# Fitting an antibody Fv to a polar surface of C7PEQ0

How does a binder grip a surface that water already serves well? The site on this target, the protein with UniProt accession C7PEQ0, spans helices and loops rich in charged and polar side chains. Covering such groups strips away their water, and a binder has to repay that cost with well-placed partners and close packing.

Target sequence: MHNKIYNSFIDRKAKGIKSFAVLIDPDKVNPADIADLAAKCTAAKVDYIFLGGSLVITNHLDECVQQFKTLCDIPVVLFPGSPSQVSRYADALLYLSVISGRNPELLIGQHVLSAPAVKKSGLEVISTGYVLIDGGAPTTVSYISNTTPIPSDKDDIAMCTAMAGEMLGMKVVFMDAGSGARKPITESMISRVASQVSAPIIVGGGIRDAEKAYLNCKAGADIIVVGNAIEKETSLIKEMADAVHAAAPVLK

Starting Fv: VH: EVQLVQSGAEVKKPGASVKVSCKASGYTFTSYHIHWVRQAPGQGLEWIGYILPSGGSTNYRRKFQGRVTMTADTSTSTVYMELSSLRSEDTAVYYCARDWDSSGYFDYWGQGTLVTVSS VL: DVQVTQSPSSLSASVGDRVTITCRSSQSLLISEWKTYLSWYLHKPGKAPQLLIYEVSNRFSGVPDRFSGSGSGTDFTLTISSLQPEDFATYYCQQNRNLPLTFGQGTKVEIK

This is the structural model for those sequences.
Amino acid sequence: MHNKIYNSFIDRKAKGIKSFAVLIDPDKVNPADIADLAAKCTAAKVDYIFLGGSLVITNHLDECVQQFKTLCDIPVVLFPGSPSQVSRYADALLYLSVISGRNPELLIGQHVLSAPAVKKSGLEVISTGYVLIDGGAPTTVSYISNTTPIPSDKDDIAMCTAMAGEMLGMKVVFMDAGSGARKPITESMISRVASQVSAPIIVGGGIRDAEKAYLNCKAGADIIVVGNAIEKETSLIKEMADAVHAAAPVLK
Amino acid sequence: EVQLVQSGAEVKKPGASVKVSCKASGYTFTSYHIHWVRQAPGQGLEWIGYILPSGGSTNYRRKFQGRVTMTADTSTSTVYMELSSLRSEDTAVYYCARDWDSSGYFDYWGQGTLVTVSS
Amino acid sequence: DVQVTQSPSSLSASVGDRVTITCRSSQSLLISEWKTYLSWYLHKPGKAPQLLIYEVSNRFSGVPDRFSGSGSGTDFTLTISSLQPEDFATYYCQQNRNLPLTFGQGTKVEIK
């Protein structure tokens, strides 16, 4: 029925199984390379393909979704730059609210305008609290959101933001340093957030090697998302997926 | 009047390639996806993939990825499907079909092209 | 992949008979309350398939009134209210909710 993708997040979290997601930007990926990319993700047992990212992607998003859905069995989850960017062929949509910011358009405003199209699409809609963390450099999201990212050493602010998001009905927390971040989110911050929310936690931005992906999982992240490093070197897919899948939380 | 006219029957050996043509007329060729569907003897219909002639965007069913290539020639309003590394199970009637309004409903079909792969 | 399964695989009938063919999808073909992605085709040997019904119940242009489609979610039916000589053929359901696009295995309607 509905909630198949969300239920997979919850079921895997309950079992201590960590998930690896590859983030693909439809505006950056060469269509000729999608078949090879899908094959590499399949061979590496990637758990999710997240599609989205840049400001202008609607012309290519639906085609990219259709290619991945035809080429492999990996769930395709939309990670849109705008809530109106949908494809009926995708498995689910991360319906992002920038809860770390104070910009009403990214909190709820764009959602009001997009809601009819999102409902008409028939996609599984996953209410997602998006928490932007300072990654050491300005990012597209930090500029567009017109907000100050949460400072990288303010673990309690990130924790309280995520807690509030969950209490307000967010099903998933997405902690992101932003595309092109100089540094990833600290394990300390991840651990602090994970101690206080039961929602699945997605962590992305600035993750460049398998060791960091593993340590983020050990800190309490449930889903690791990598985009930029894989854009530069697709051979990293297997290495990062293996590291994520080998990780287990320390439950005490 | 919408018509899709396919090339004639082919007999091939295993390991060879076949290229089937589908000439379209009676509509704006570049505006509609053309799909390919096959039917092996005694079997049902099997979707292979599609091409959008404007820009040449393609999408192939996983089992055919790496063996099938679809191209379009807008000057002749013709779509081609090439299937390589043929096997005996590729023996089938191959159809081209127009996608009605990108909805996945095939309103007009070609007459079919029998491809026989004999070992 | 979404599987669609037809029943029966074949049937024998006489001109004038009412014929019912069923199609069951392995998952719902409904998108929201607006669209259900299920179609029916008629196929005679040596000829191209012909679209009969789209979006569950809408007759394609030129399709006689004796053909009707119904159903929802996962269960669908094609009905021929009074079988005619030209209706002896193989019928296929097709889903286009999900990729890859898939067809039922076919139902052959034969003269008794």

Every structure and effect described here is predicted, and none comes from a measurement. HC and LC mark the binder's heavy and light chains, and numbering runs sequentially along each chain, without an antibody numbering scheme. Each variant is compared with the parent sequence, meaning the best design so far.

## 1. LC N96M

Q: The starting Fv cannot be placed reliably on the target, so the contacts of LC N96 in CDR-L3 are unknown. What happens when LC N96M replaces its amide with a flexible, nonpolar side chain?

A: The substitution is predicted to diminish binding and is dropped. The placement stays uncertain, leaving no contacts to explain the loss.

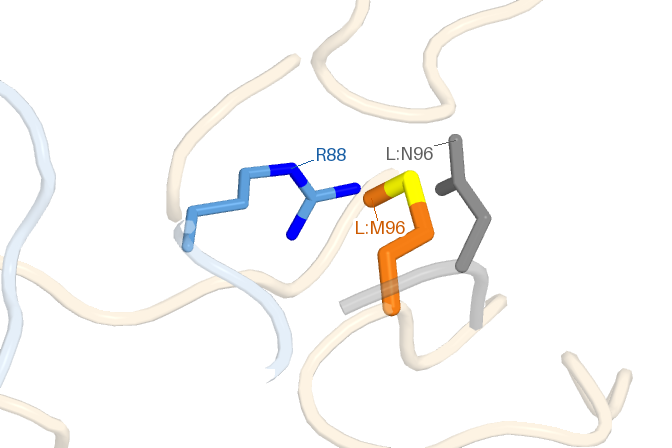
LC N96M is shown near target R88, with the old side chain gray, the new one orange and the target residue blue. Throughout, dashed lines are the polar contacts of just the one model drawn; the description keeps to bonds found in a majority of the models.

## 2. LC R97Y

Q: Its neighbor LC R97 has no assignable partner either. How does LC R97Y, trading positive charge for an aromatic ring, fare?

A: It is expected to hurt, and the parent sequence stands. The complex is still too poorly defined to suggest why.

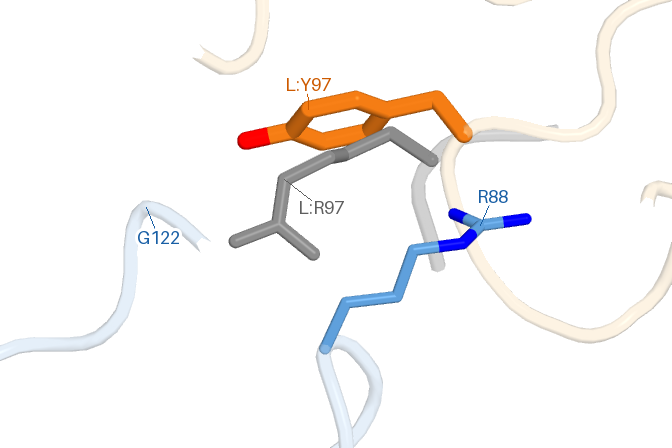
LC R97Y is shown with target R88 and G122.

## 3. HC S103D

Q: HC S103 lies in CDR-H3, its contacts likewise unknown. What does a negative charge do in HC S103D?

A: Predicted binding is about the same, so the serine stays. The aspartate forms a salt bridge with target R88, but the attraction may only just repay the cost of desolvating the charges.

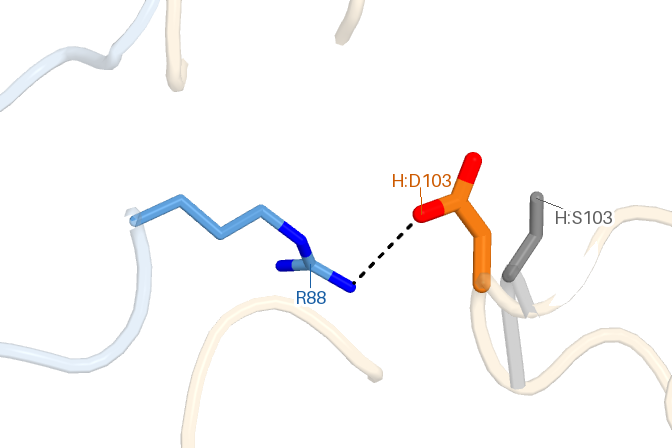
HC S103D is shown with target R88.

## 4. LC N96Y

Q: LC N96 still has no known contacts. What if LC N96Y puts a large, rigid ring there?

A: This is predicted to boost binding, and LC N96Y joins the parent sequence. The Fv now takes a defined position, with the backbone of LC Y96 hydrogen-bonded to target R88. Since that bond does not involve the ring, tyrosine may act indirectly by shaping the loop.

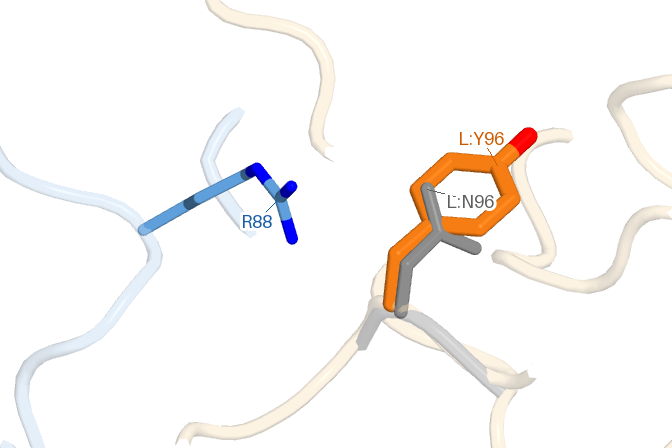
LC N96Y is shown with target R88.

## 5. HC N59S and LC R97E

Q: HC N59 in CDR-H2 hydrogen-bonds to target T70 and the backbone of Q66, and rests against Q67 and T70. LC R97 bonds through its backbone to target R88. What follows from combining HC N59S with LC R97E?

A: The result is a large predicted loss, and neither substitution is kept. The Fv no longer settles convincingly on the target. Serine may be too short to preserve the asparagine's bonds, but this variant cannot separate that effect from the charge reversal.

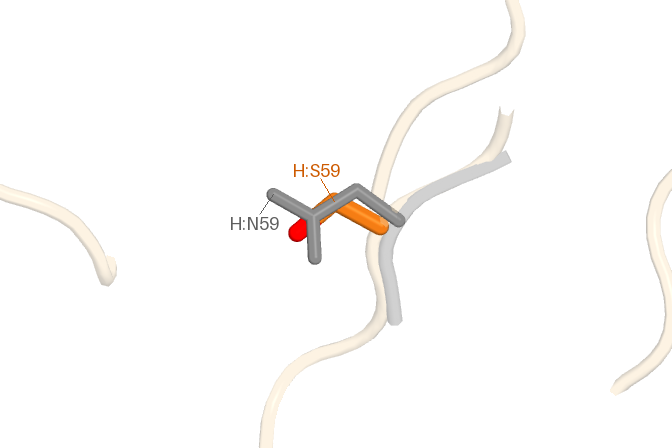
HC N59S is shown with the old binder laid onto the new pose and no target residue close enough to draw.

## 6. HC N59D

Q: HC N59D alone keeps the shape of the side chain that meets target Q66, Q67 and T70, while turning amide into acid. How does the interface respond?

A: Binding is predicted to diminish sharply, so the asparagine remains. The docking geometry becomes unreliable. Asparagine can donate a hydrogen bond to a backbone carbonyl, whereas charged aspartate cannot, which probably matters opposite target Q66.

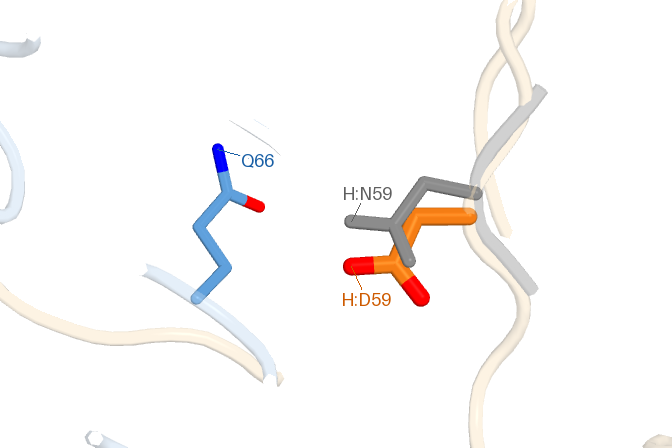
HC N59D is shown near target Q66, with the old binder laid onto the new pose.

## 7. HC H33E

Q: HC H33 in CDR-H1 makes no consistent contact with the target in this parent sequence. What comes of placing an acid there with HC H33E?

A: It is expected to hurt badly and is set aside. The complex loses its defined arrangement, which no lost histidine contact explains. The ring may support neighboring loops, or a negative charge may be unwelcome here.

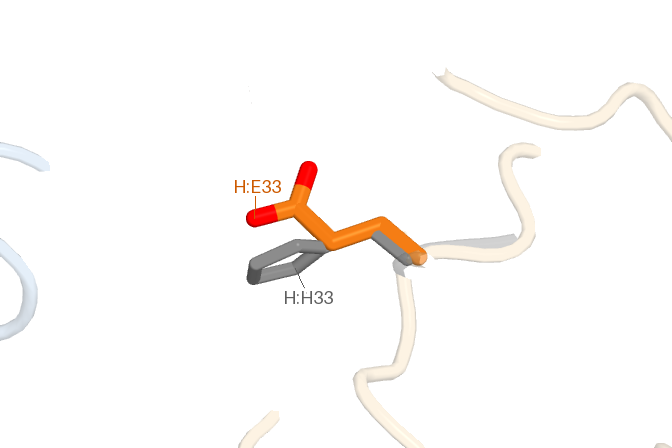
HC H33E is shown with no target residue close enough to draw.

## 8. HC H33D

Q: HC H33D replaces the same histidine, still without a steady target partner, with a shorter acid. Does length matter?

A: This too brings a large predicted loss, and histidine stays. Again no dependable placement emerges. The similar outcomes point toward the added charge or the missing ring more than side-chain length.

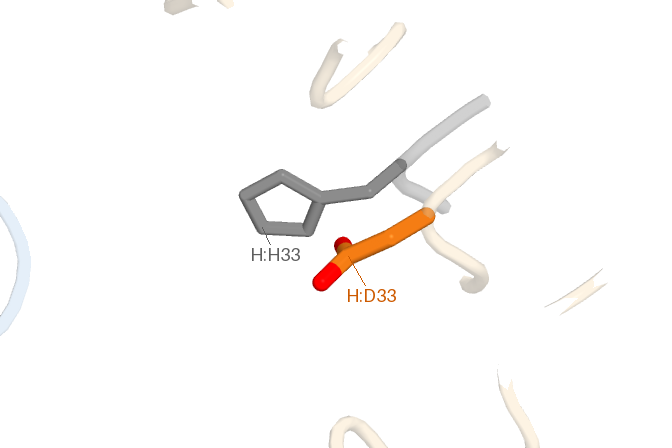
HC H33D is shown with no target residue within drawing range.

## 9. HC L52N and LC R97D

Q: HC L52 in CDR-H2 only grazes target E63, while LC R97 has its backbone bond to target R88. What do HC L52N and LC R97D do together?

A: The pair is expected to help, and both enter the parent sequence. HC N52 hydrogen-bonds to target E63, as HC S57 now does too. LC D97 gives up the backbone bond and merely brushes target R88 and Y89.

An amide plausibly suits the target carboxylate better than leucine does, although neither substitution can be credited alone. Because an acid at LC 97 is accepted here, HC N59S becomes the likelier cause of the loss in variant 5.

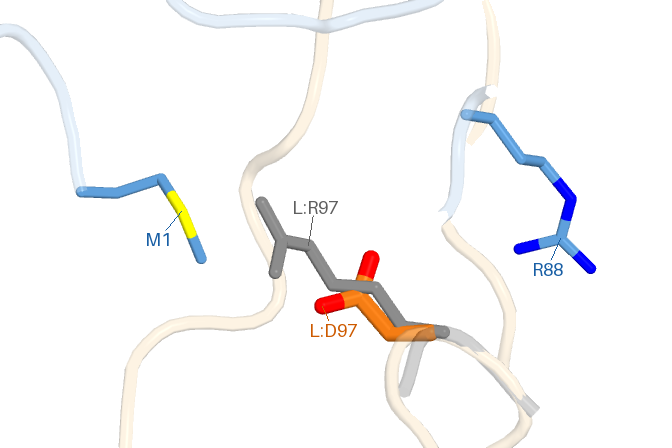
LC R97D is shown with target M1 and R88.

## 10. LC L99D

Q: LC L99 in CDR-L3 nestles against target Q66, K69 and Y89. With that lysine nearby, what is the effect of LC L99D?

A: It is predicted to diminish binding greatly, so leucine is retained. The Fv's position becomes uncertain. Leucine probably fits against the tyrosine ring and the hydrocarbon portions of the polar side chains, where a carboxylate would be costly to bury.

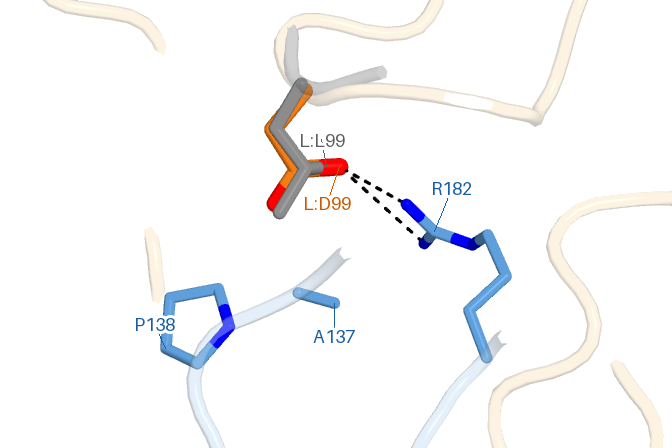
LC L99D is shown with target A137, P138 and R182, with the old binder laid onto the new pose.

## 11. LC I31H

Q: LC I31 in CDR-L1 lies against target G122. What happens when LC I31H exchanges its branched hydrocarbon for a polar ring?

A: There is a predicted gain, and the substitution is carried forward. Histidine keeps the contact with target G122, leans on R88 and hydrogen-bonds to the backbones of R88 and S121. It likely helps by pairing with main-chain groups that isoleucine cannot satisfy.

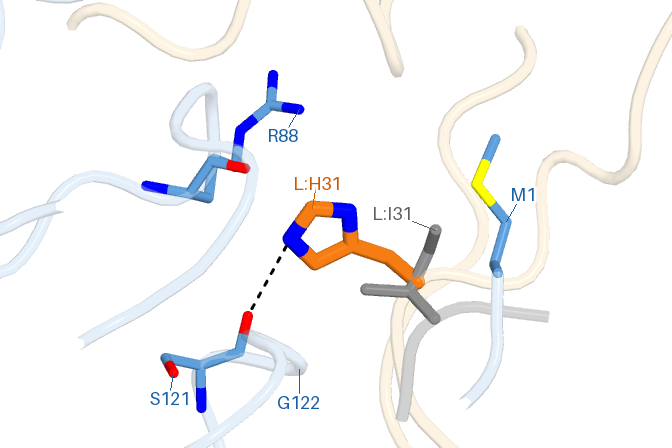
LC I31H is shown with target M1, R88, S121 and G122.

## 12. HC N59D in the updated parent sequence

Q: HC N59 still bonds to target T70 and the Q66 backbone, and still contacts Q67. How does HC N59D behave now that other positions have changed?

A: Once more it is expected to hurt greatly and is rejected. This time the complex stays interpretable: aspartate keeps the contacts with target Q67 and T70 but loses the Q66 backbone bond, supporting the inference that a donor is needed.

Elsewhere, HC Y50 loses its bond to target Q66, HC R62 its bond to the target L71 backbone, and HC Q65 its packing against target A35. New hydrogen bonds from HC S102 to target D62 and Q66, and from LC E33 to target H2, apparently do not compensate.

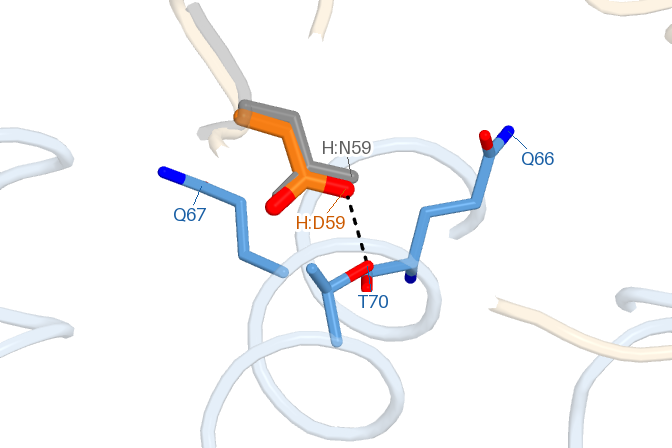
HC N59D is shown with target Q66, Q67 and T70.

## 13. LC S32Y and LC Y37W

Q: In CDR-L1, LC S32 skims target K120 and G122, and LC Y37 sits against target R88. What does enlarging both, through LC S32Y and LC Y37W, bring?

A: It brings a predicted loss, and both are discarded. LC Y32 contacts target H2, K119 and G122 and bonds to H2 through its own backbone, while LC W37 stays against target R88. Hydrogen bonds also form between HC S102 and target Q66 and between the backbones of LC L30 and target M1, and LC L99 reaches target T70.

However, HC T58 loses its backbone bond to target Q67, HC N59 its bond to the target Q66 backbone, and HC Q65 its contact with target A35. The added bulk may shift the Fv away from these heavy-chain contacts, though neither substitution can be singled out.

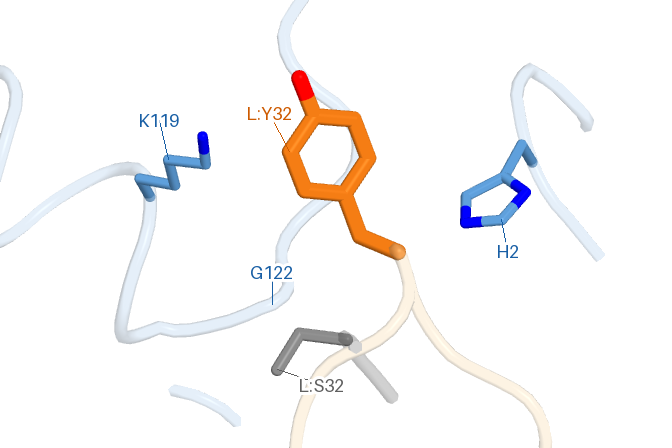
LC S32Y is shown with target H2, K119 and G122, with the old binder laid onto the new pose.

## 14. LC Y96E

Q: LC Y96 bonds to target R88 through its backbone. What changes when LC Y96E swaps the ring for an acid?

A: Predicted binding holds about level, and tyrosine is kept. The backbone bond persists, although LC H31 no longer leans on target R88. An aromatic ring thus seems dispensable in this parent sequence. The contacts do not explain why glutamate serves here when methionine fares poorly in the starting Fv.

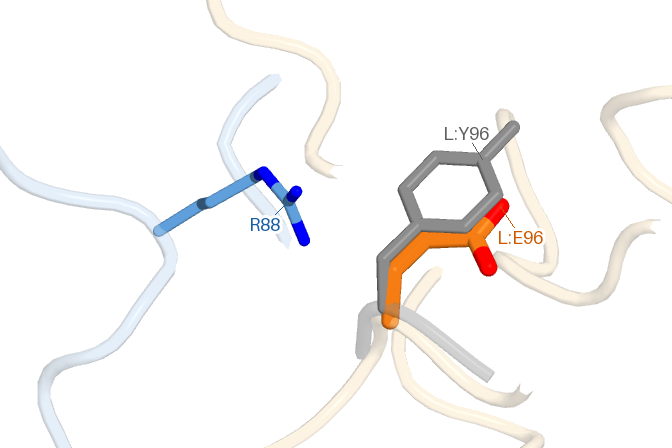
LC Y96E is shown with target R88.

## The best design and what the target wants

The best design carries HC L52N, LC I31H, LC N96Y and LC R97D. It is predicted to bind far better than the starting Fv, with moderate confidence in the modelled interface.

Final Fv: VH: EVQLVQSGAEVKKPGASVKVSCKASGYTFTSYHIHWVRQAPGQGLEWIGYINPSGGSTNYRRKFQGRVTMTADTSTSTVYMELSSLRSEDTAVYYCARDWDSSGYFDYWGQGTLVTVSS VL: DVQVTQSPSSLSASVGDRVTITCRSSQSLLHSEWKTYLSWYLHKPGKAPQLLIYEVSNRFSGVPDRFSGSGSGTDFTLTISSLQPEDFATYYCQQYDNLPLTFGQGTKVEIK

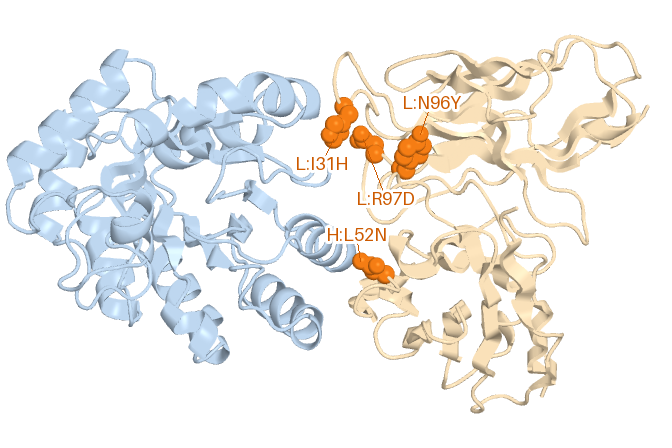
The whole final complex is shown with the target pale blue, the binder pale orange and the side chains that differ from the start as orange spheres.

Along the target helix from E63 to L71, the predictions favor neutral hydrogen-bond donors. HC H33, N52 and S57 all bond to target E63 in the final model, HC Y50 to target Q66, and the HC T58 backbone to target Q67. The best-supported preference is an amide at HC 59, linking target T70 and the Q66 backbone. The framework extends this patch: HC W47 meets target T70, HC Q65 meets target A35 and L71, and HC R62 forms a salt bridge with target D73.

Around target R88, the predictions favor backbone hydrogen bonds, from HC S103 and LC Y96, and a polar ring at LC 31. Packing comes from LC Y37 against target R88, LC W34 against target K120, and a nonpolar LC L99 against target Q66, K69 and Y89.

They disfavor acids at HC 33, HC 59 and LC 99, as well as enlarging LC 32 and LC 37 together. Above all, they favor preserving the heavy chain's hold on the helix over adding contacts at the rim.